Scientist: The target is a transcriptional regulator protein from Hyphomicrobiales: MALETTRFDIQNYIKTHEDQTGYLDAVLEDGDPALIAAAIGDIARARGASQFAKDSGLSRETIYKVFRPGGNPTLDTIAKAVKVLGLRLSLAPASNSTKGPI

The starting binder is a nanobody: QVQLQESGGGLVQPGSSLRLSCAASGFTGKLYYDHWVRQAPGKGPEWVSIINTSLNIINYATSVKGRFSISRDNPSKTLYLQMNSLRPEDSAVYYCARDRTSYFDLDNFDSFDYRGQGTQVTVSS

The predicted pose of the binder on its target:
Amino acid sequence: MALETTRFDIQNYIKTHEDQTGYLDAVLEDGDPALIAAAIGDIARARGASQFAKDSGLSRETIYKVFRPGGNPTLDTIAKAVKVLGLRLSLAPASNSTKGPI
Amino acid sequence: QVQLQESGGGLVQPGSSLRLSCAASGFTGKLYYDHWVRQAPGKGPEWVSIINTSLNIINYATSVKGRFSISRDNPSKTLYLQMNSLRPEDSAVYYCARDRTSYFDLDNFDSFDYRGQGTQVTVSS
Repeated sequence: MALETTRFDIQNYIKTHEDQTGYLDAVLEDGDPALIAAAIGDIARARGASQFAKDSGLSRETIYKVFRPGGNPTLDTIAKAVKVLGLRLSLAPASNSTKGPI
Repeated sequence: QVQLQESGGGLVQPGSSLRLSCAASGFTGKLYYDHWVRQAPGKGPEWVSIINTSLNIINYATSVKGRFSISRDNPSKTLYLQMNSLRPEDSAVYYCARDRTSYFDLDNFDSFDYRGQGTQVTVSS
């Protein structure tokens, strides 16, 4: 019998809304735009890509194209996506601050 | 300029313990998935364990659950694999690897930009 090779998939760790927002928060703390784009795509998949497209007003094609590693979503596209998640865009001090991000 | 360096391998008897270390340097991001992957002679790579402390992720291959423990010391930037109750089938070269993608598949392990050179573990009587 071939040994089953376990592989990592973020989908197993972002099944609830709380896990999804925690994931996005950790990615935003890192600050890499490519990770941010990919994380939104991961969350869209976890919620159902067709339903996420419907709720955001984005096409499924747009979601797959821009919310991936190396994607470059527009500000409008990001705003539509995060609104579905119950979030709004805001700015905070950079993560290097010894005072924290308040 | 980024570098991963494994250490702590050796020749041990069945039932023994070893602790592997992986020192990371030159990395500037904050969110990484750290893996242990092993490869026995003449076999393909086998995923062993993952840790991501930012997301509270720790997991293991079924073949090592309950015997191996992954941890990371963030101040020293060192990844560890505590291997207990070692068996002959655990004999392999052990690699640490670091990834930023949210999905890991062994099919692309040879193309990882961030992996060490490996440390040999041999379990033999």

Where do they meet?

Colleague: The binder's CDR1 lies against a target helix around A26, V27 and D30, while CDR2 meets target F8, Y13 and Y23. CDR3 pairs with the backbone of target F8 and I10 and reaches the acidic target residues D30, D32 and D42. All structures and outcomes here are computed predictions, not measurements. Each variant is built on the template, the best design so far, and residues are the binder's unless marked as the target's.

Scientist: Is L31F/Y103R/D107N an upgrade?

Colleague: Yes, a predicted upgrade, and it becomes the template. In CDR1, F31 keeps leucine's contacts with target A26, V27 and D30 and adds target Y23 and L35, suggesting that the ring fills this hydrophobic patch better. In CDR3, R103 loses target R7 but stays against target D9, and N107 picks up target T6. No edit can be credited alone.

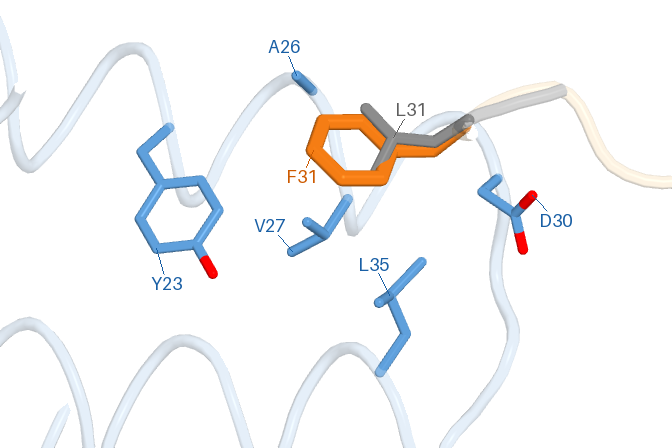
L31F, with the old side chain gray, the new one orange, and target Y23, A26, V27, D30 and L35 blue. Dashes in these pictures mark polar contacts in a single prediction; a bond that most other predictions lack is treated as absent in the text.

Scientist: What is the net effect of Y33L/R103W/L106T?

Colleague: A large net loss in predicted binding. CDR1 position 33 lets go of target F8. CDR3 position 106 loses its backbone hydrogen bond to target T6 and most of its packing. W103 leaves target D9 for target D42, R45, R68 and P69, which apparently cannot make up for a looser hold on the strand.

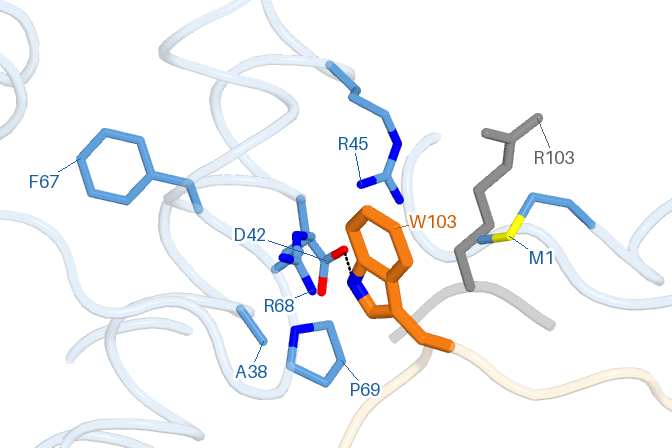
R103W near target D42, R45, R68 and P69, with the old binder laid onto the new pose.

Scientist: Does S54K/N56G make a better or a worse binder?

Colleague: Neither; it is predicted to stay comparable. In CDR2, S54 only grazes target A26, whereas K54 forms a salt bridge with target E29. Position 56 has no lasting contact either way. Exposed salt bridges often add little, which may apply here.

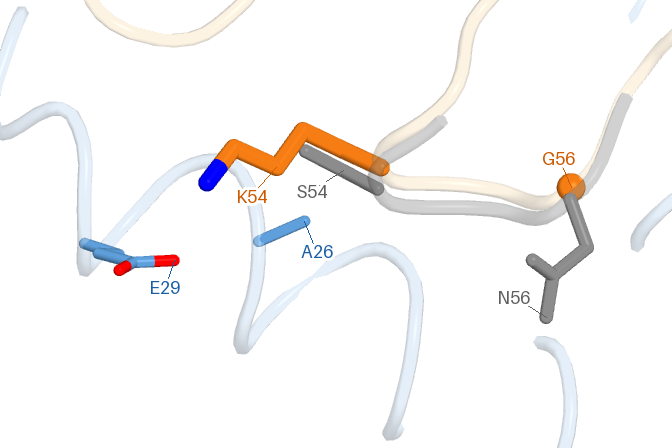
S54K/N56G with target A26 and E29.

Scientist: Does I57W/S102N push affinity up or down?

Colleague: Far down, in the prediction. W57 in CDR2 still meets target F8 and Y13. In CDR3, N102 trades serine's hydrogen bonds with target I10 and D42 for one with target F8. The binder shifts, and N59 loses target Y13. Either larger side chain could be crowding the fit.

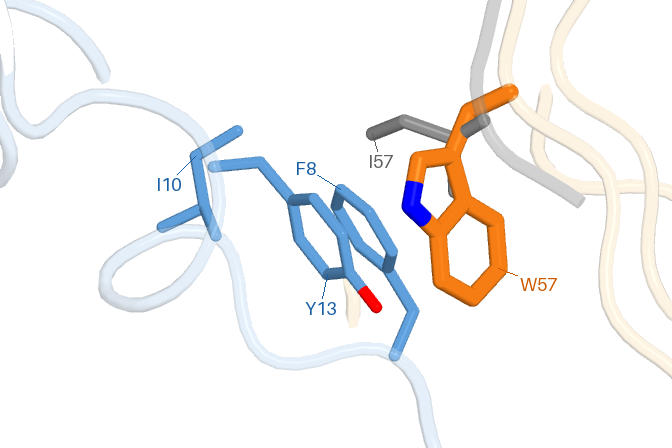
I57W with target F8, I10 and Y13.

Scientist: Does G29Y/D105Q improve on the template's binding?

Colleague: No, predicted binding declines sharply. G29 in CDR1 and D105 in CDR3 only brush target D30 and T6, respectively. Their replacements hold no stable contact, and the binder sits differently. Such light contacts hardly explain the loss; loop shape may matter.

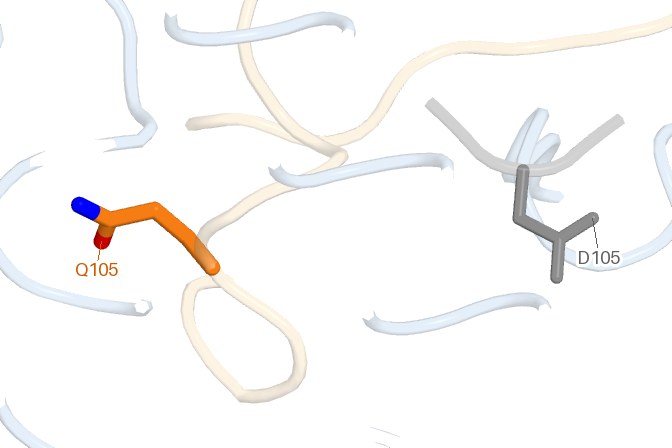
D105Q, with the old binder laid onto the new pose and no target residue close enough to draw.

Scientist: Is Y33F/R103Y an upgrade?

Colleague: No, a predicted downgrade. F33 keeps target F8 and adds target I10, while T101 gains target A38. Y103 exchanges target D9 for target D42 and P69. Losing a positive charge near the acidic strand, or the hydroxyl at 33, might cost something, but the contacts don't settle it.

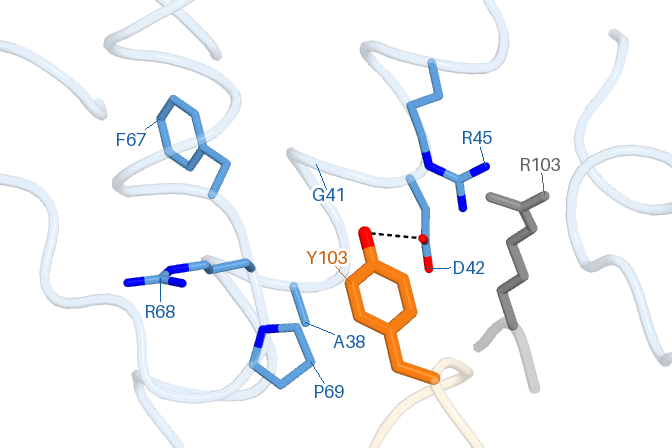
R103Y with target A38, D42, R45 and P69.

Scientist: What does Y33N/R100S do to binding overall?

Colleague: It gives a computed net loss. N33 scarcely reaches target F8, where tyrosine rests. In CDR3, S100 still touches target L35 but gives up arginine's salt bridges to target D30 and D32, plausibly leaving that acidic pair without a partner.

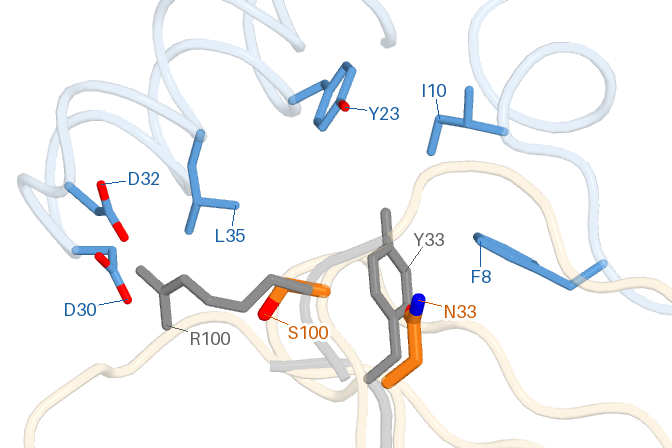
Y33N/R100S with target F8, D30, D32 and L35.

Scientist: Is the binder better or worse with Y33L/R103Y/L106F?

Colleague: Much worse, by prediction. In the template these positions touch the target at F8, at D9, and at T6 and R7, respectively. The variant cannot be placed reliably, so there are no new contacts to interpret.

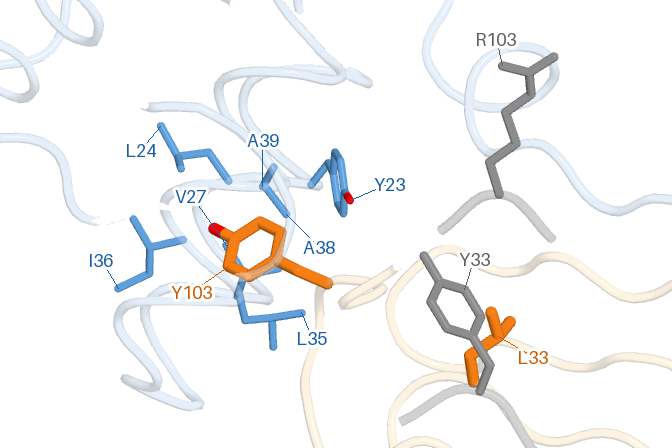
Y33L/R103Y laid onto the earlier design's pose, with target Y23, V27 and L35.

Scientist: Which way does G29H/Y33M/L106N move affinity?

Colleague: Steeply down, as modelled. It replaces the glycine beside target D30, the ring against target F8 and the leucine along target T6 and R7. No dependable arrangement emerges, so lost packing is only a possible cause.

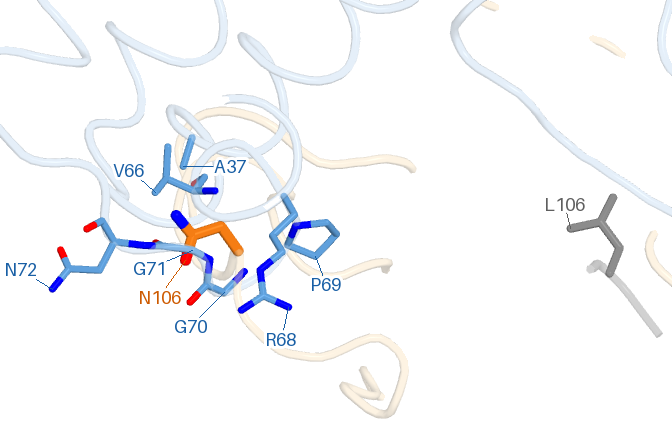
L106N laid onto the earlier design's pose, with target R68, P69 and N72.

Scientist: Is binding improved with D99T/T101D?

Colleague: Yes, predicted binding improves, and both CDR3 edits join the template. T101 only skims target F8, and D99, T99 and D101 make no persistent contact, so contacts don't explain the gain. Moving the negative charge might favor the loop's bound shape.

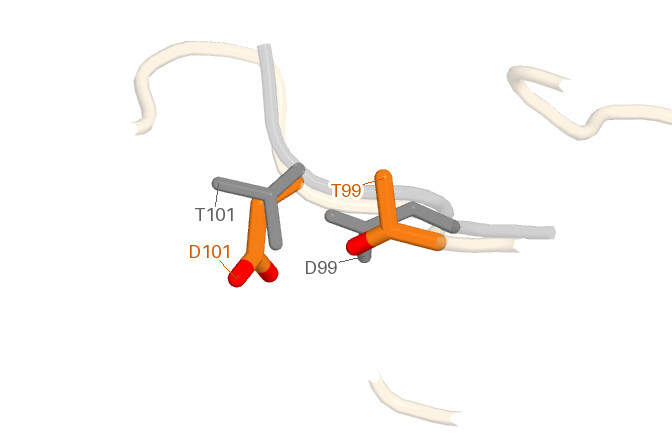
D99T/T101D, with no target residue close enough to draw.

Scientist: Would Y33N/I50Q be an upgrade?

Colleague: No, more of a predicted sidegrade. N33 largely withdraws from target F8, while Q50 in CDR2 touches it as isoleucine does. I58 and Y60 gain backbone hydrogen bonds to target M1, and N107 settles against target T6, perhaps offsetting the missing ring.

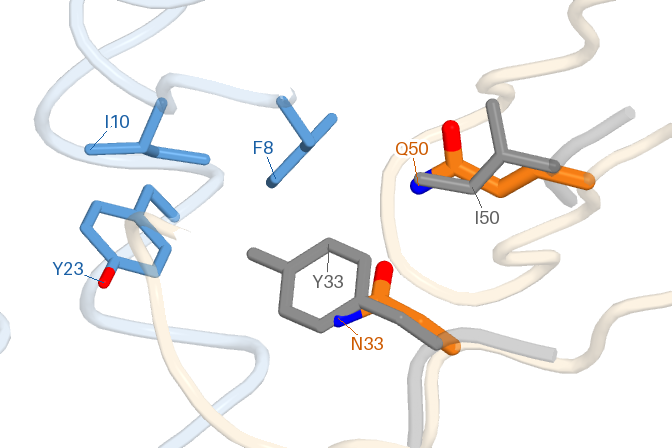
Y33N/I50Q with target F8, I10 and Y23.

Scientist: What is the net effect of D34L/F112Y?

Colleague: A net gain in predicted binding, making this the template. Neither position 34 in CDR1 nor 112 in CDR3 holds onto the target, before or after. Elsewhere, R103 gains target R45 and I57 loses target F8. The benefit may be indirect, perhaps through the nanobody's own packing.

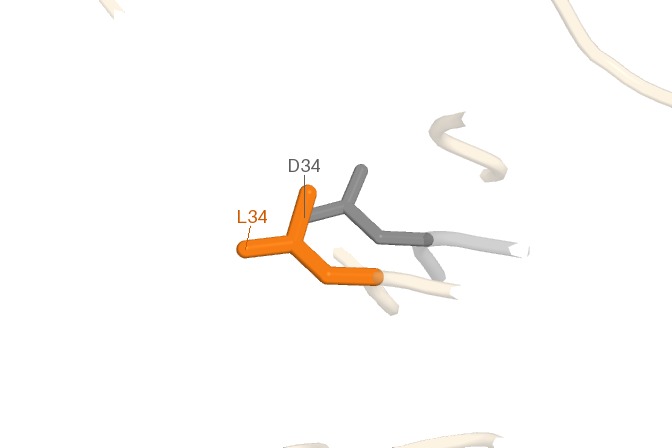
D34L, with no target residue close enough to draw.

Scientist: Does I57W/D105Y/N107S give a better or a worse binder?

Colleague: A far worse one, computationally. W57 adds target F8, Y105 turns glancing contacts with target T5 and R7 into packing, and position 107 stays peripheral. But the binder shifts and R103 loses target R45. The bulky rings may gain contacts at the expense of the overall fit.

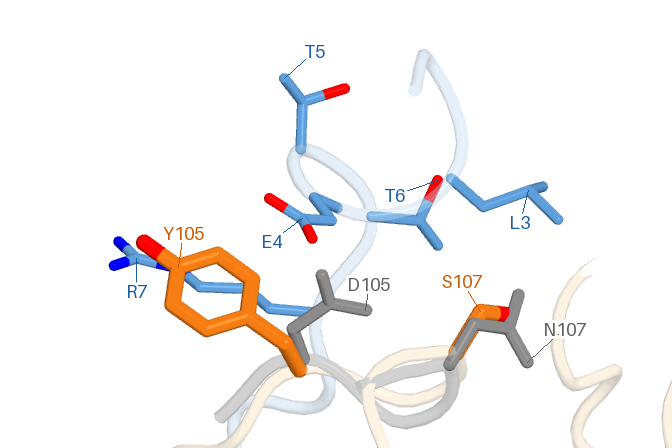
D105Y/N107S with target L3, T5, T6 and R7.

Scientist: Does G29H/I50V/F104Q raise or lower affinity?

Colleague: It lowers expected affinity greatly. In the template, I50 and CDR3's F104 both press on target F8, and F104 also pairs with its backbone. Shrinking one and making the other polar could undo that cluster, but the variant's placement is uncertain, and G29H may contribute.

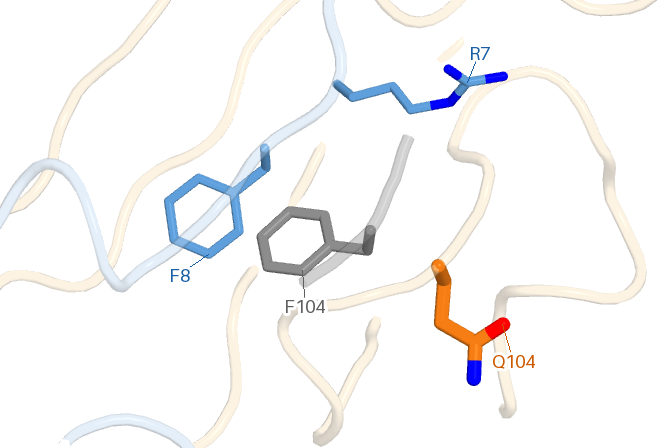
F104Q with target R7 and F8.

Scientist: Does G29S/S102L/R103M bind better than the template?

Colleague: No, modelled binding falls a long way. S29 still grazes target D30, but L102 abandons target I10 and D42 for target F8, and M103 moves from target D9 and R45 to target R7 and P69. The binder shifts, and Y33 and F104 both lose target F8. As with S102N, a larger residue may not fit serine's place, though neither edit appears alone.

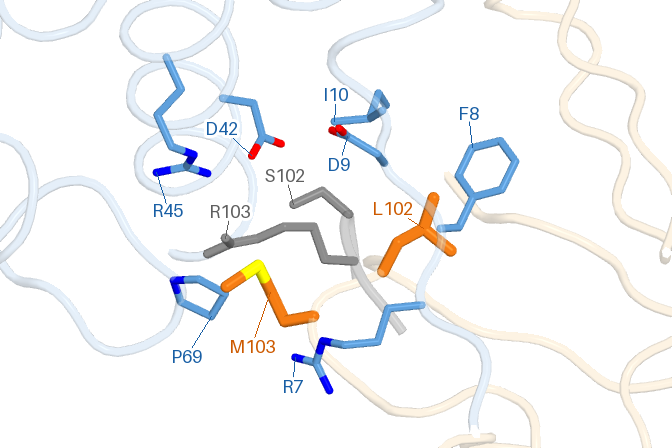
S102L/R103M with target R7, F8, I10, D42 and P69.

Scientist: Is N59V/D101L an upgrade?

Colleague: No, a sidegrade in the prediction. In CDR2, V59 swaps a hydrogen bond to target Y13 for packing against target M1, A2, L3 and Y13. L101 reaches target P69, and W47 and Y60 also engage the target's N-terminus. That end may be too mobile to reward extra contact.

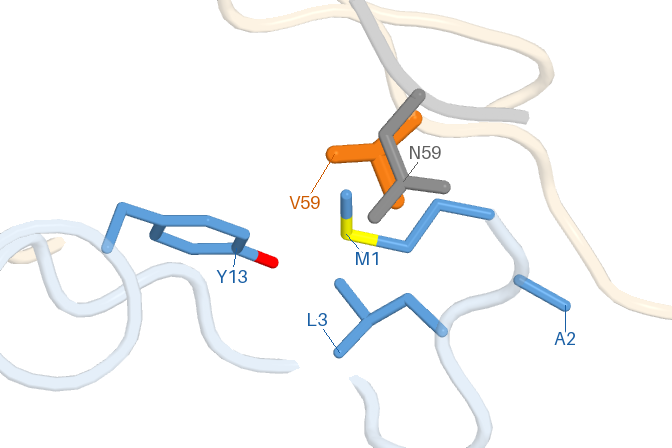
N59V with target M1, A2, L3 and Y13.

Scientist: On balance, what does Y33W/R103V do?

Colleague: It has no net effect on predicted binding. W33 keeps target F8 and adds target I10. V103 lies against target R7 and D9, removing a positive charge from beside target R45 but also from beside target D9. Those effects may cancel, and arginine does not appear essential here.

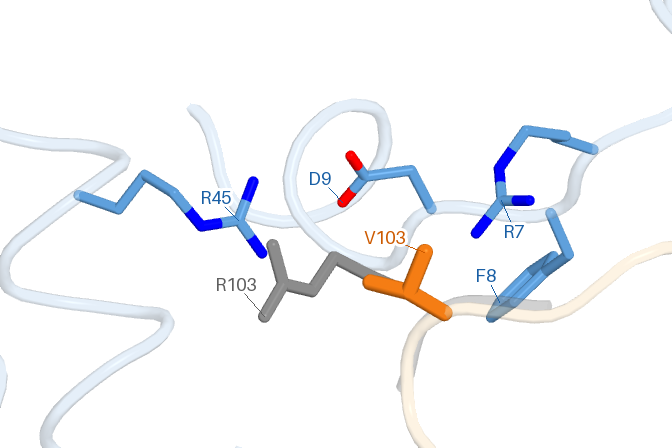
R103V with target R7, F8, D9 and R45.

Scientist: Does Y33W/I50T/L106K leave the binder better or worse?

Colleague: Worse, as predicted. W33 again covers target F8 and I10, while T50 loses target F8. K106 keeps leucine's contacts and adds a salt bridge to target E4 and a hydrogen bond to target T5. Since W33 is tolerated alongside V103, lost packing at 50 or the charge at 106 seems the likelier cost.

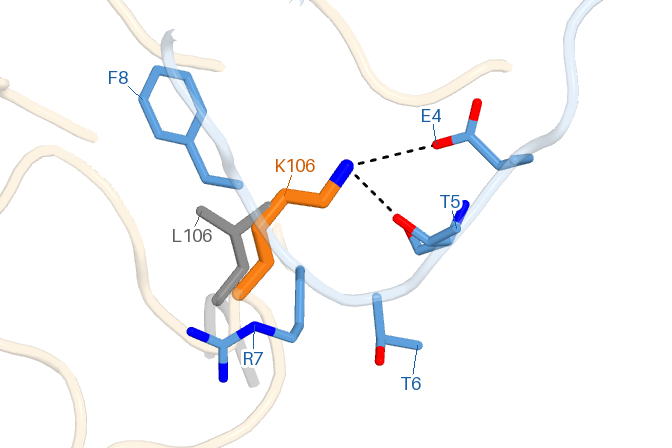
L106K with target E4, T5, T6, R7 and F8.

Scientist: Does F31W/N59I send affinity up or down?

Colleague: Down, in the model. W31 touches the same target residues as phenylalanine, so its extra bulk reaches nothing new. I59 replaces the hydrogen bond to target Y13 with packing on target F8 and Y13. The N59V variant loses that bond without a net penalty, so crowding at 31 is plausible, though unproven.

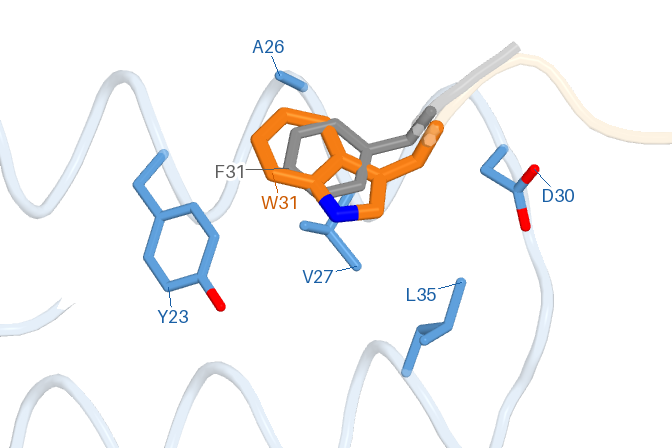
F31W with target Y23, A26, V27, D30 and L35.

Scientist: Which design comes out best?

Colleague: The one carrying L31F/D34L/D99T/T101D/Y103R/D107N/F112Y. It is predicted to bind far better than the start, with a confidently modelled interface. Its sequence is: QVQLQESGGGLVQPGSSLRLSCAASGFTGKFYYLHWVRQAPGKGPEWVSIINTSLNIINYATSVKGRFSISRDNPSKTLYLQMNSLRPEDSAVYYCARTRDSRFDLNNFDSYDYRGQGTQVTVSS

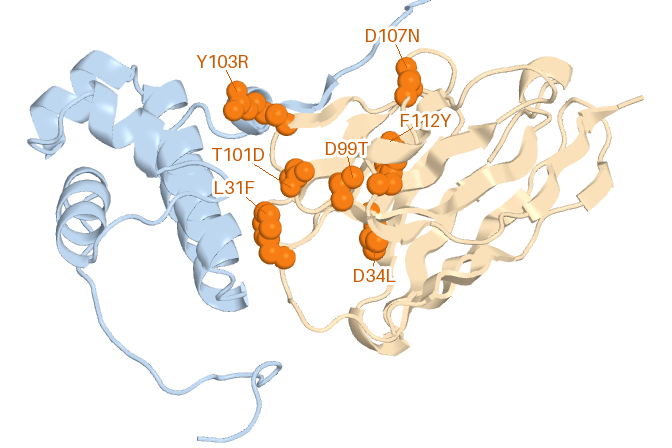
The final complex, with the target pale blue, the binder pale orange and side chains that differ from the start as orange spheres.

Scientist: What does this target want from a binder?

Colleague: The predictions favor a CDR3 that runs along the target's strand, with S102, F104 and L106 bonding to the backbone of target I10, F8 and T6. That suggests a small polar residue at 102, which also reaches target D42, an aromatic at 104 and a leucine at 106. Y33 and I50 complete the packing around target F8, and L55, I57 and N59 cover target Y23 and Y13.

On the helical face, they favor a phenylalanine-sized ring at 31 and positive charges facing the acids: K30 against target E29, and R100 against target D30 and D32. They also favor the pairs T99/D101 and L34/Y112, which make no firm target contact.

They disfavor variants that enlarge G29 or S102, put tryptophan at 31 or 57, or replace R100, F104 or L106, though each of those lessons comes from combined edits. Extra contacts with the target's ends bring no clear predicted gain, and every variant that visibly moves the binder on the target is predicted to fare far worse.